User: The target is a bacterial protein, the cytotoxic translational repressor of a toxin-antitoxin stability system.

Target sequence: MLFVELPIFVRCAADLFSDEDISELQNTLLENPAAGALIPGSRGLRKLRVPLPGRGKRGGARVIYYHWVSKERCYLLYAYAKNVAADLTQDQLRRLSDVMQAEIRDE

Starting minibinder, 88 residues: SRPDRHIFQYSFKGSRYSAMSSDIPEAAEIFKNLIRMLVRKYGDEFVGIVKLFIPKDDGLHHVGQFAMDDVKKMVEADDLSAIEKVLQ

Modelled complex:
Amino acid sequence: MLFVELPIFVRCAADLFSDEDISELQNTLLENPAAGALIPGSRGLRKLRVPLPGRGKRGGARVIYYHWVSKERCYLLYAYAKNVAADLTQDQLRRLSDVMQAEIRDE
Amino acid sequence: SRPDRHIFQYSFKGSRYSAMSSDIPEAAEIFKNLIRMLVRKYGDEFVGIVKLFIPKDDGLHHVGQFAMDDVKKMVEADDLSAIEKVLQ
Repeated sequence: MLFVELPIFVRCAADLFSDEDISELQNTLLENPAAGALIPGSRGLRKLRVPLPGRGKRGGARVIYYHWVSKERCYLLYAYAKNVAADLTQDQLRRLSDVMQAEIRDE
Repeated sequence: SRPDRHIFQYSFKGSRYSAMSSDIPEAAEIFKNLIRMLVRKYGDEFVGIVKLFIPKDDGLHHVGQFAMDDVKKMVEADDLSAIEKVLQ
């Protein structure tokens, strides 16, 4: 499996995850690329719930990713800490979907 | 921490790439294809260091690294034996 951490993911994940946390996330997806639920209307984006270790926090983080089945690639697009009142806006989701469609087109 | 997986990591222009497999020949093939893709996309701007890791019980162990210019030559020759040896 090839994992591609896009620049947006690299920046937001730096505040949330250690390198070992990212390695464990990637191992989860290596064993089951469909572990995250499909996001309706997103053209194939998935959302994975990930624990946030060692902080006493509840709810963990969310990772937005795309599994490109025919290329055997997982693109990691975005990550955020779960906030009880917050999820991605439709505009944020549309932007992430457009970014991933541009990656697919450029191949 | 998964035993027997092999990891190639490379960062370039804000992206990070990780080629991961439990089989050394498969990991080398994934890495070779990544390098070909990046050469097509970036040409001579594609530079840096590739790091190689093996998972152990206590985490990822750094076992070697190569200059990208050397890696490009290995891929052009279709001969990754030096990289595969480091992963053994």

Where does the binder sit?

Model: Its second strand pairs with the target's N-terminal strand, making backbone hydrogen bonds to M1, F3 and E5. Its first helix covers target M1 and L2, while other side chains reach the target helix spanning D19 to E31. All structures and effects on binding here are computed, with nothing measured. Each binder mutant is compared with the reference, meaning the best design so far.

User: Up, down or flat: how does R5Q affect binding?

Model: Flat, by prediction. In the binder's first strand, R5 lies against target N27 and hydrogen-bonds to it. Glutamine gives that up and touches target L30 instead, possibly an even trade. The reference keeps R5.

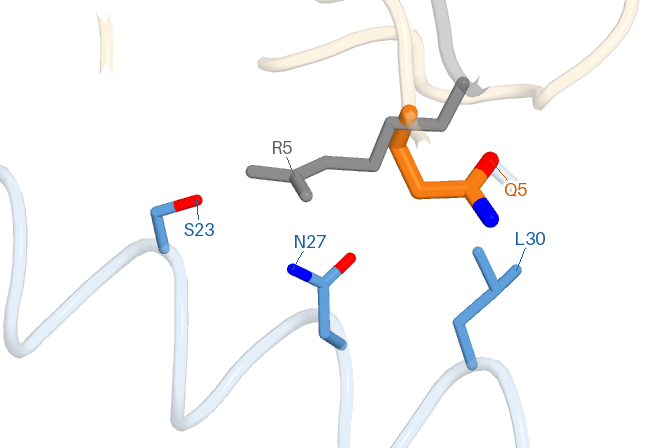
R5Q near target S23, N27 and L30, with the old side chain gray, the new one orange and target residues blue. Each close-up shows one of several predicted models, with close polar atoms joined by dashes; the text goes by what most predictions agree on, which may be fewer bonds.

User: Would R16Y help or hurt the interaction?

Model: It is predicted to hurt, so R16 stays. Tyrosine preserves this second-strand position's backbone bond and packing with target E5, but loses the salt bridges to target E5 and D19. New contacts elsewhere, binder M37 with target E107 and binder K41 with target E103, apparently fail to compensate.

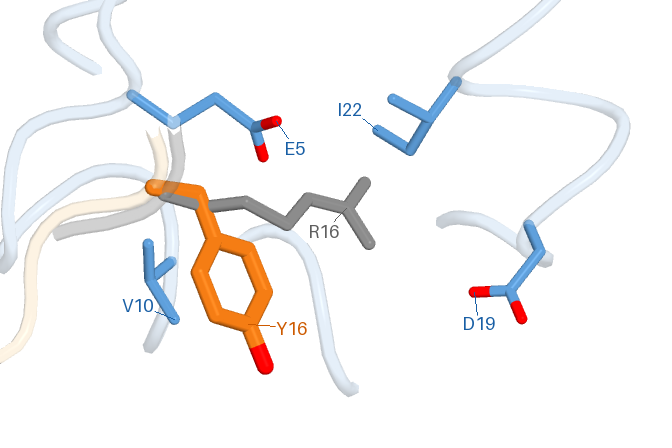
R16Y with target E5, V10, D19 and I22.

User: I'm thinking about L80M. Worth it?

Model: Not for binding; no change is expected. Neither side chain makes lasting contact with the target from the binder's third helix. A salt bridge appears between binder K41 and target E103, but the mutation is not kept.

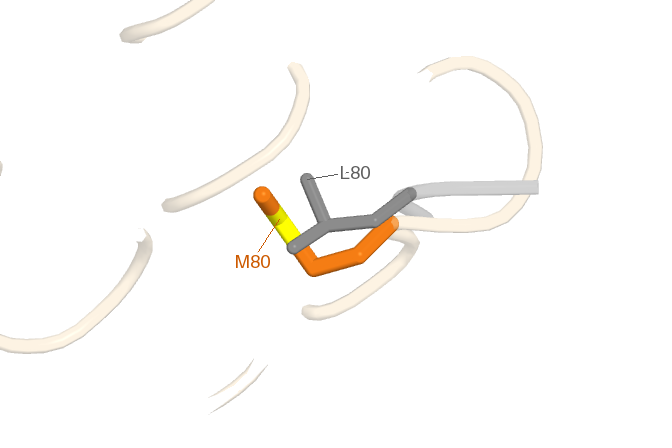
L80M, with no target residue close enough to draw.

User: Does S1Q move binding up, down or not at all?

Model: The prediction is flat. S1, at the binder's tip, only grazes target E24 and N27, and glutamine finds no steady partner, so there seems little to lose. S1 remains.

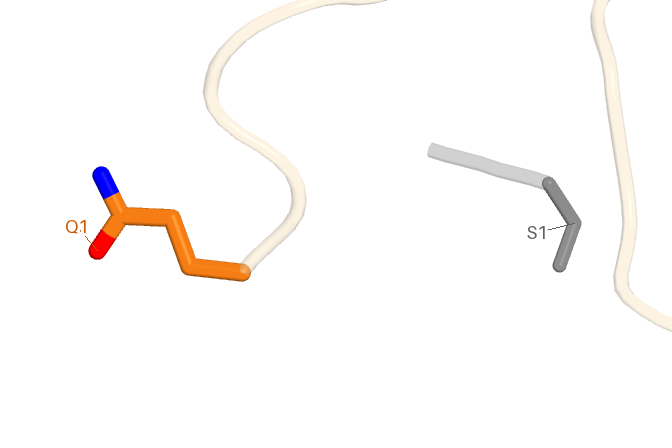
S1Q, with the old binder laid onto the new pose and no target residue within drawing range.

User: Does S18V help or hurt?

Model: Neither, really, as modelled. This second-strand residue bonds to target F3 through its backbone, which valine does too. Binder R16 loses its salt bridge to target D19 without evident cost. The reference is unchanged.

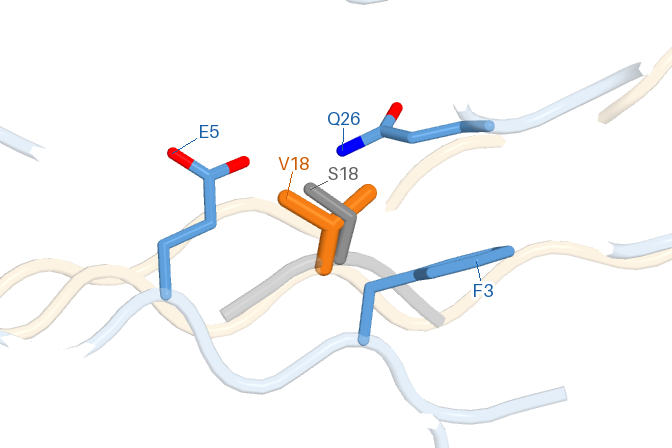
S18V beside target F3, E5 and Q26.

User: Is I30R worth making?

Model: Probably not; binding is predicted to fall. I30, in the binder's first helix, rests against target M1 and L2, whereas arginine only brushes target M1 and E72. A charged group probably suits this nonpolar patch poorly. Although binder K41 gains a salt bridge to target E103, I30 stays.

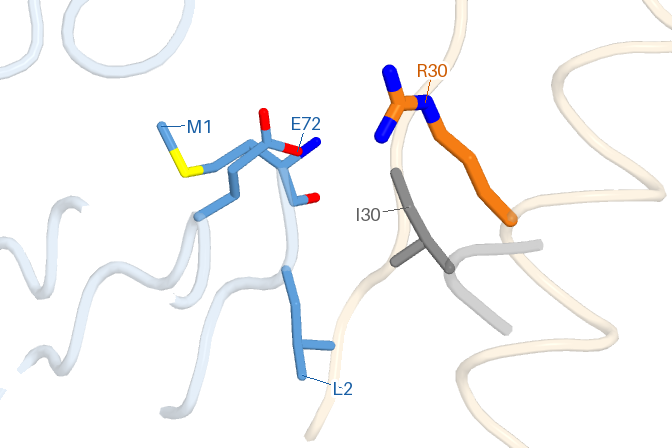
I30R with target M1, L2 and E72.

User: Up, down or flat for Y17Q?

Model: Sharply down in the prediction, so Y17 stays. Both side chains contact target V4 from the second strand. Binder I30 loses its packing with target M1, while binder R2 gains a salt bridge to target E24 and binder S15 a hydrogen bond to the backbone of target E5. The lost packing may matter, but these contacts hardly explain so large a drop.

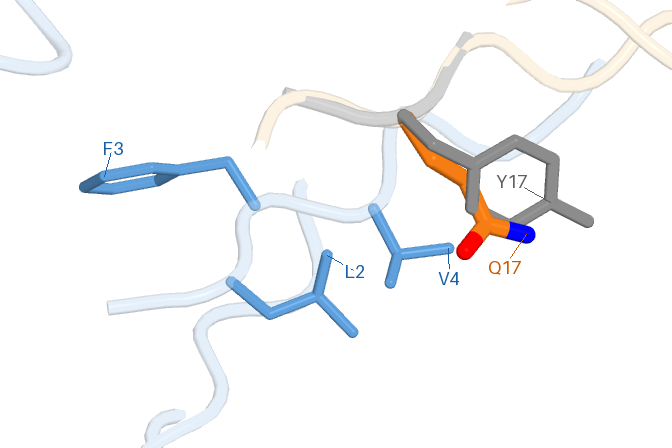
Y17Q beside target L2, F3 and V4.

User: Would D23S help the interaction or hurt it?

Model: Neither is expected. This binder loop position has no stable contact with the target as aspartate or serine, which may be why its charge matters little. D23 is retained.

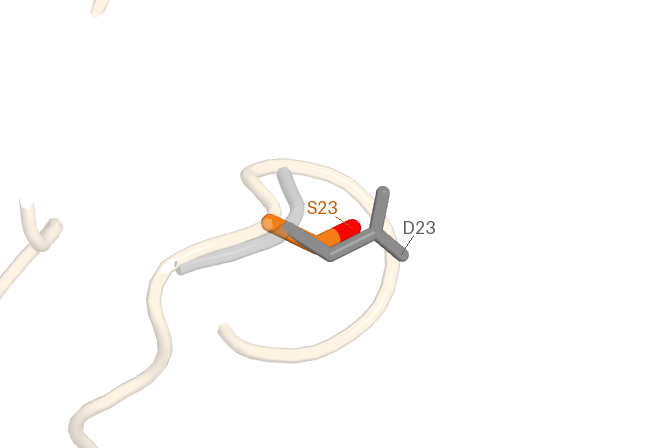
D23S, with no target residue near enough to show.

User: What about G14I? Worth a try?

Model: Probably not; a large loss of binding is predicted. G14 sits in a binder loop that skims target E5, L6, P7 and V10. With isoleucine, the binder cannot be placed reliably on the target, so its new contacts are unknown. Glycine stays.

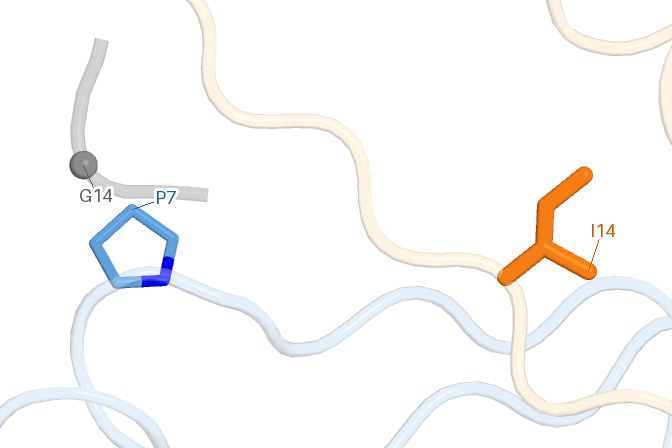
The G14I mutant laid onto the reference pose, near target P7.

User: And the smaller G14V: up, down or flat?

Model: Far down in predicted binding, and it is not kept. The loop's light contacts again give way to an uncertain placement. Both replacements branch next to the backbone, so the loop may lack room for them, or need a bend that glycine adopts more easily.

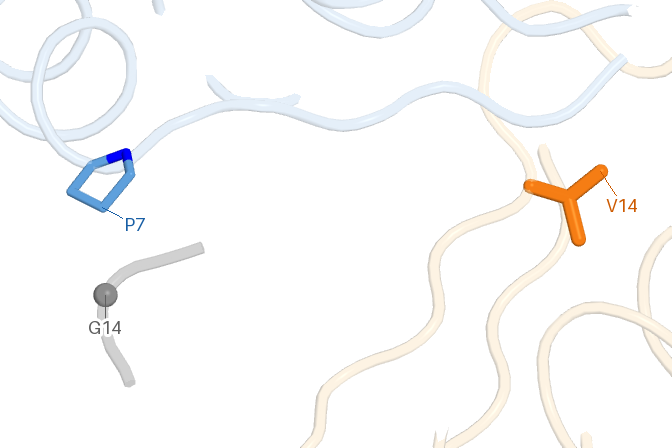
The G14V mutant laid onto the reference pose, near target P7.

User: Would M37E help or hurt?

Model: Help, according to the prediction. From the binder's first helix, methionine scarcely reaches target R73 and E107. Glutamate forms a salt bridge with that arginine, which seems to outweigh sitting near the like charge of target E107. This mutant becomes the reference.

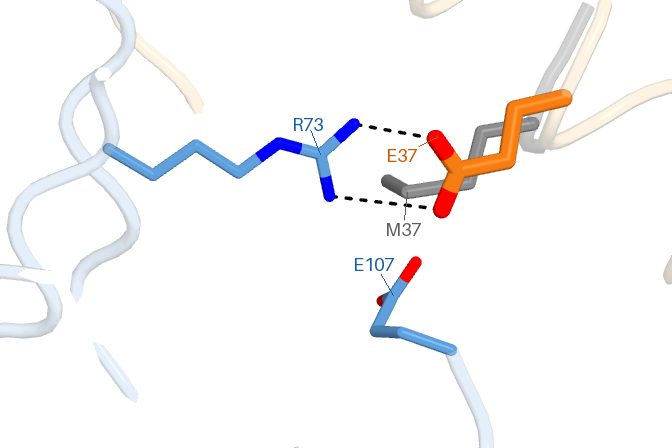
M37E with target R73 and E107.

User: Is it worth following that with E37I?

Model: Probably not; weaker binding is expected. Isoleucine removes the like-charge pairing with target E107, but also the salt bridge to target R73, which it merely grazes. That supports the idea that the attraction matters more. E37 stays.

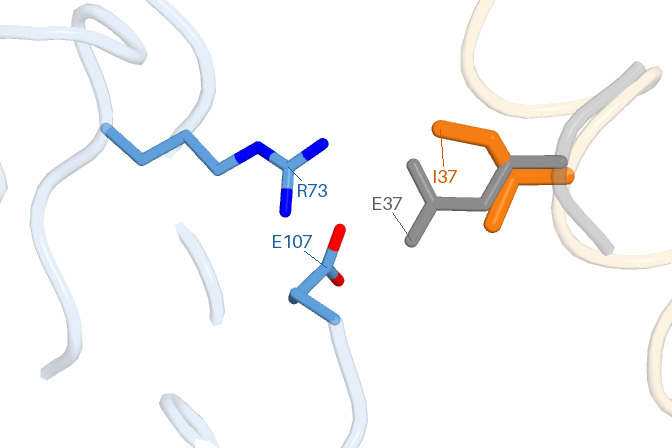
E37I with target R73 and E107.

User: Which way does binding go with F8V?

Model: Up, as computed. Neither residue at this first-strand position holds a contact with the target, but binder M20 now packs against target L30. The smaller side chain may let the binder settle differently, though the contacts do not establish the cause. V8 joins E37 in the reference.

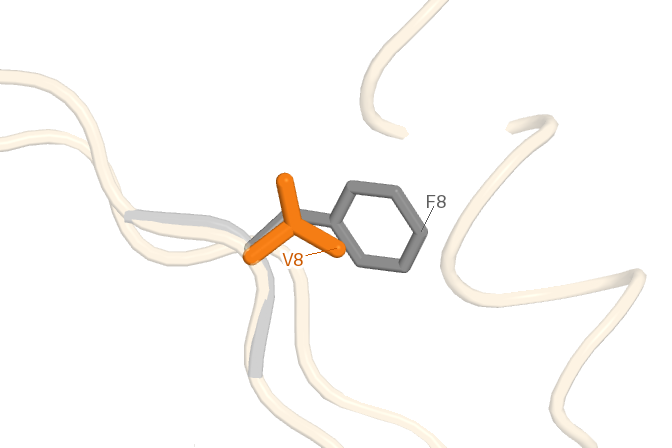
F8V, with no target residue close enough to draw.

User: Does P55L help or hurt?

Model: It is predicted to help. Proline in the third strand hardly meets target S23, while leucine lies against target S23, E24 and N27. Binder R5 also gains a hydrogen bond to target N27, binder M20 packs against that same residue, and binder L60 adds a backbone hydrogen bond to target E20. Leucine's reach plausibly improves the fit along this helix. L55 is carried forward.

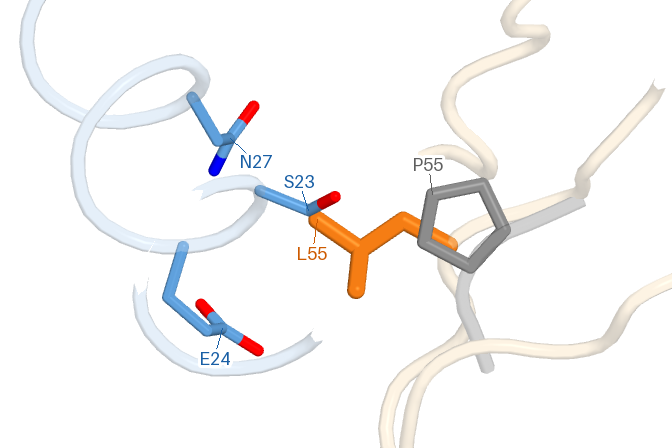
P55L against target S23, E24 and N27.

User: I'm considering R16L. Worth it?

Model: Not for binding, which is expected to stay about level. Leucine keeps the backbone bond and packing with target E5 but loses both salt bridges. Binder Y17 gains contact with target L2, and binder K41 hydrogen-bonds to the backbone of target D106. R16Y lost the same bridges on an earlier reference, so charge alone does not explain both results. R16 remains.

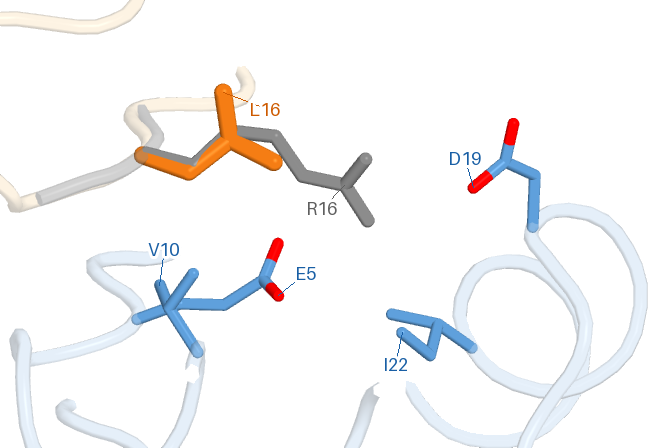
R16L with target E5, V10, D19 and I22.

User: Is Y17E up, down or flat?

Model: Flat in the prediction, and Y17 stays. Glutamate rests against target V4 as tyrosine does, so an aromatic ring does not seem essential. The reference has changed since Y17Q and may be more tolerant, but the contacts leave the contrast unexplained.

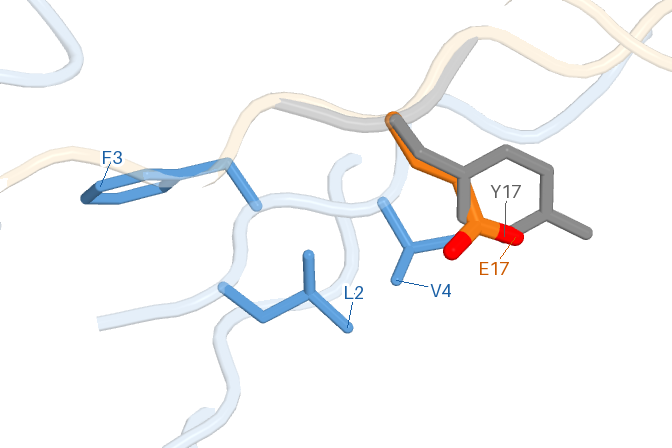
Y17E beside target L2, F3 and V4.

User: Would M20V help or hurt?

Model: Neither, by prediction. Valine preserves this second-strand position's backbone bond to target M1 and packing with target F3, but loses methionine's reach to target Q26, N27 and L30. Those extra contacts appear dispensable here. The reference keeps M20.

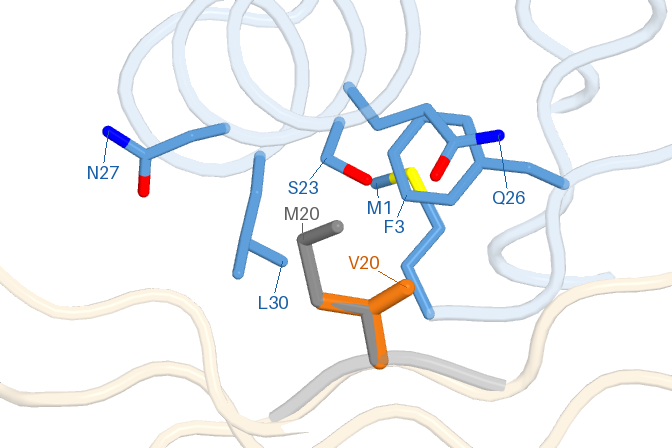
M20V with target M1, F3, S23, Q26, N27 and L30.

User: Which design comes out best overall?

Model: The one carrying F8V, M37E and P55L. Its predicted binding is far better than the starting design's, and its interface is modelled with confidence.

Final sequence: SRPDRHIVQYSFKGSRYSAMSSDIPEAAEIFKNLIRELVRKYGDEFVGIVKLFILKDDGLHHVGQFAMDDVKKMVEADDLSAIEKVLQ

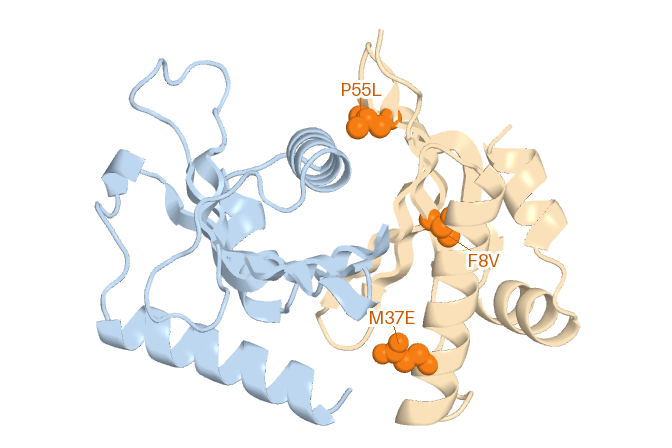
The final complex, with the target pale blue, the binder pale orange and the side chains changed by F8V, M37E and P55L as orange spheres.

User: So what does this target want from a binder?

Model: The predictions favor a strand whose backbone, at binder positions 16, 18 and 20, pairs with target E5, F3 and M1. Side chains there have some freedom, with leucine tolerated at 16 and valine at 18 or 20. Alongside, nonpolar binder I30 and L34 cover target L2, and binder Y17 covers target V4.

They also favor a negative charge at binder position 37, facing target R73, and leucine at binder position 55, against target S23, E24 and N27. Binder R2, R5 and L60 engage the same target helix. Valine is preferred to phenylalanine at binder position 8, apparently for indirect reasons.

On the binder, the predictions argue against branched side chains in place of G14, arginine at 30 and isoleucine at 37. Tyrosine at 16 and glutamine at 17 are also disfavored, at least in the starting design.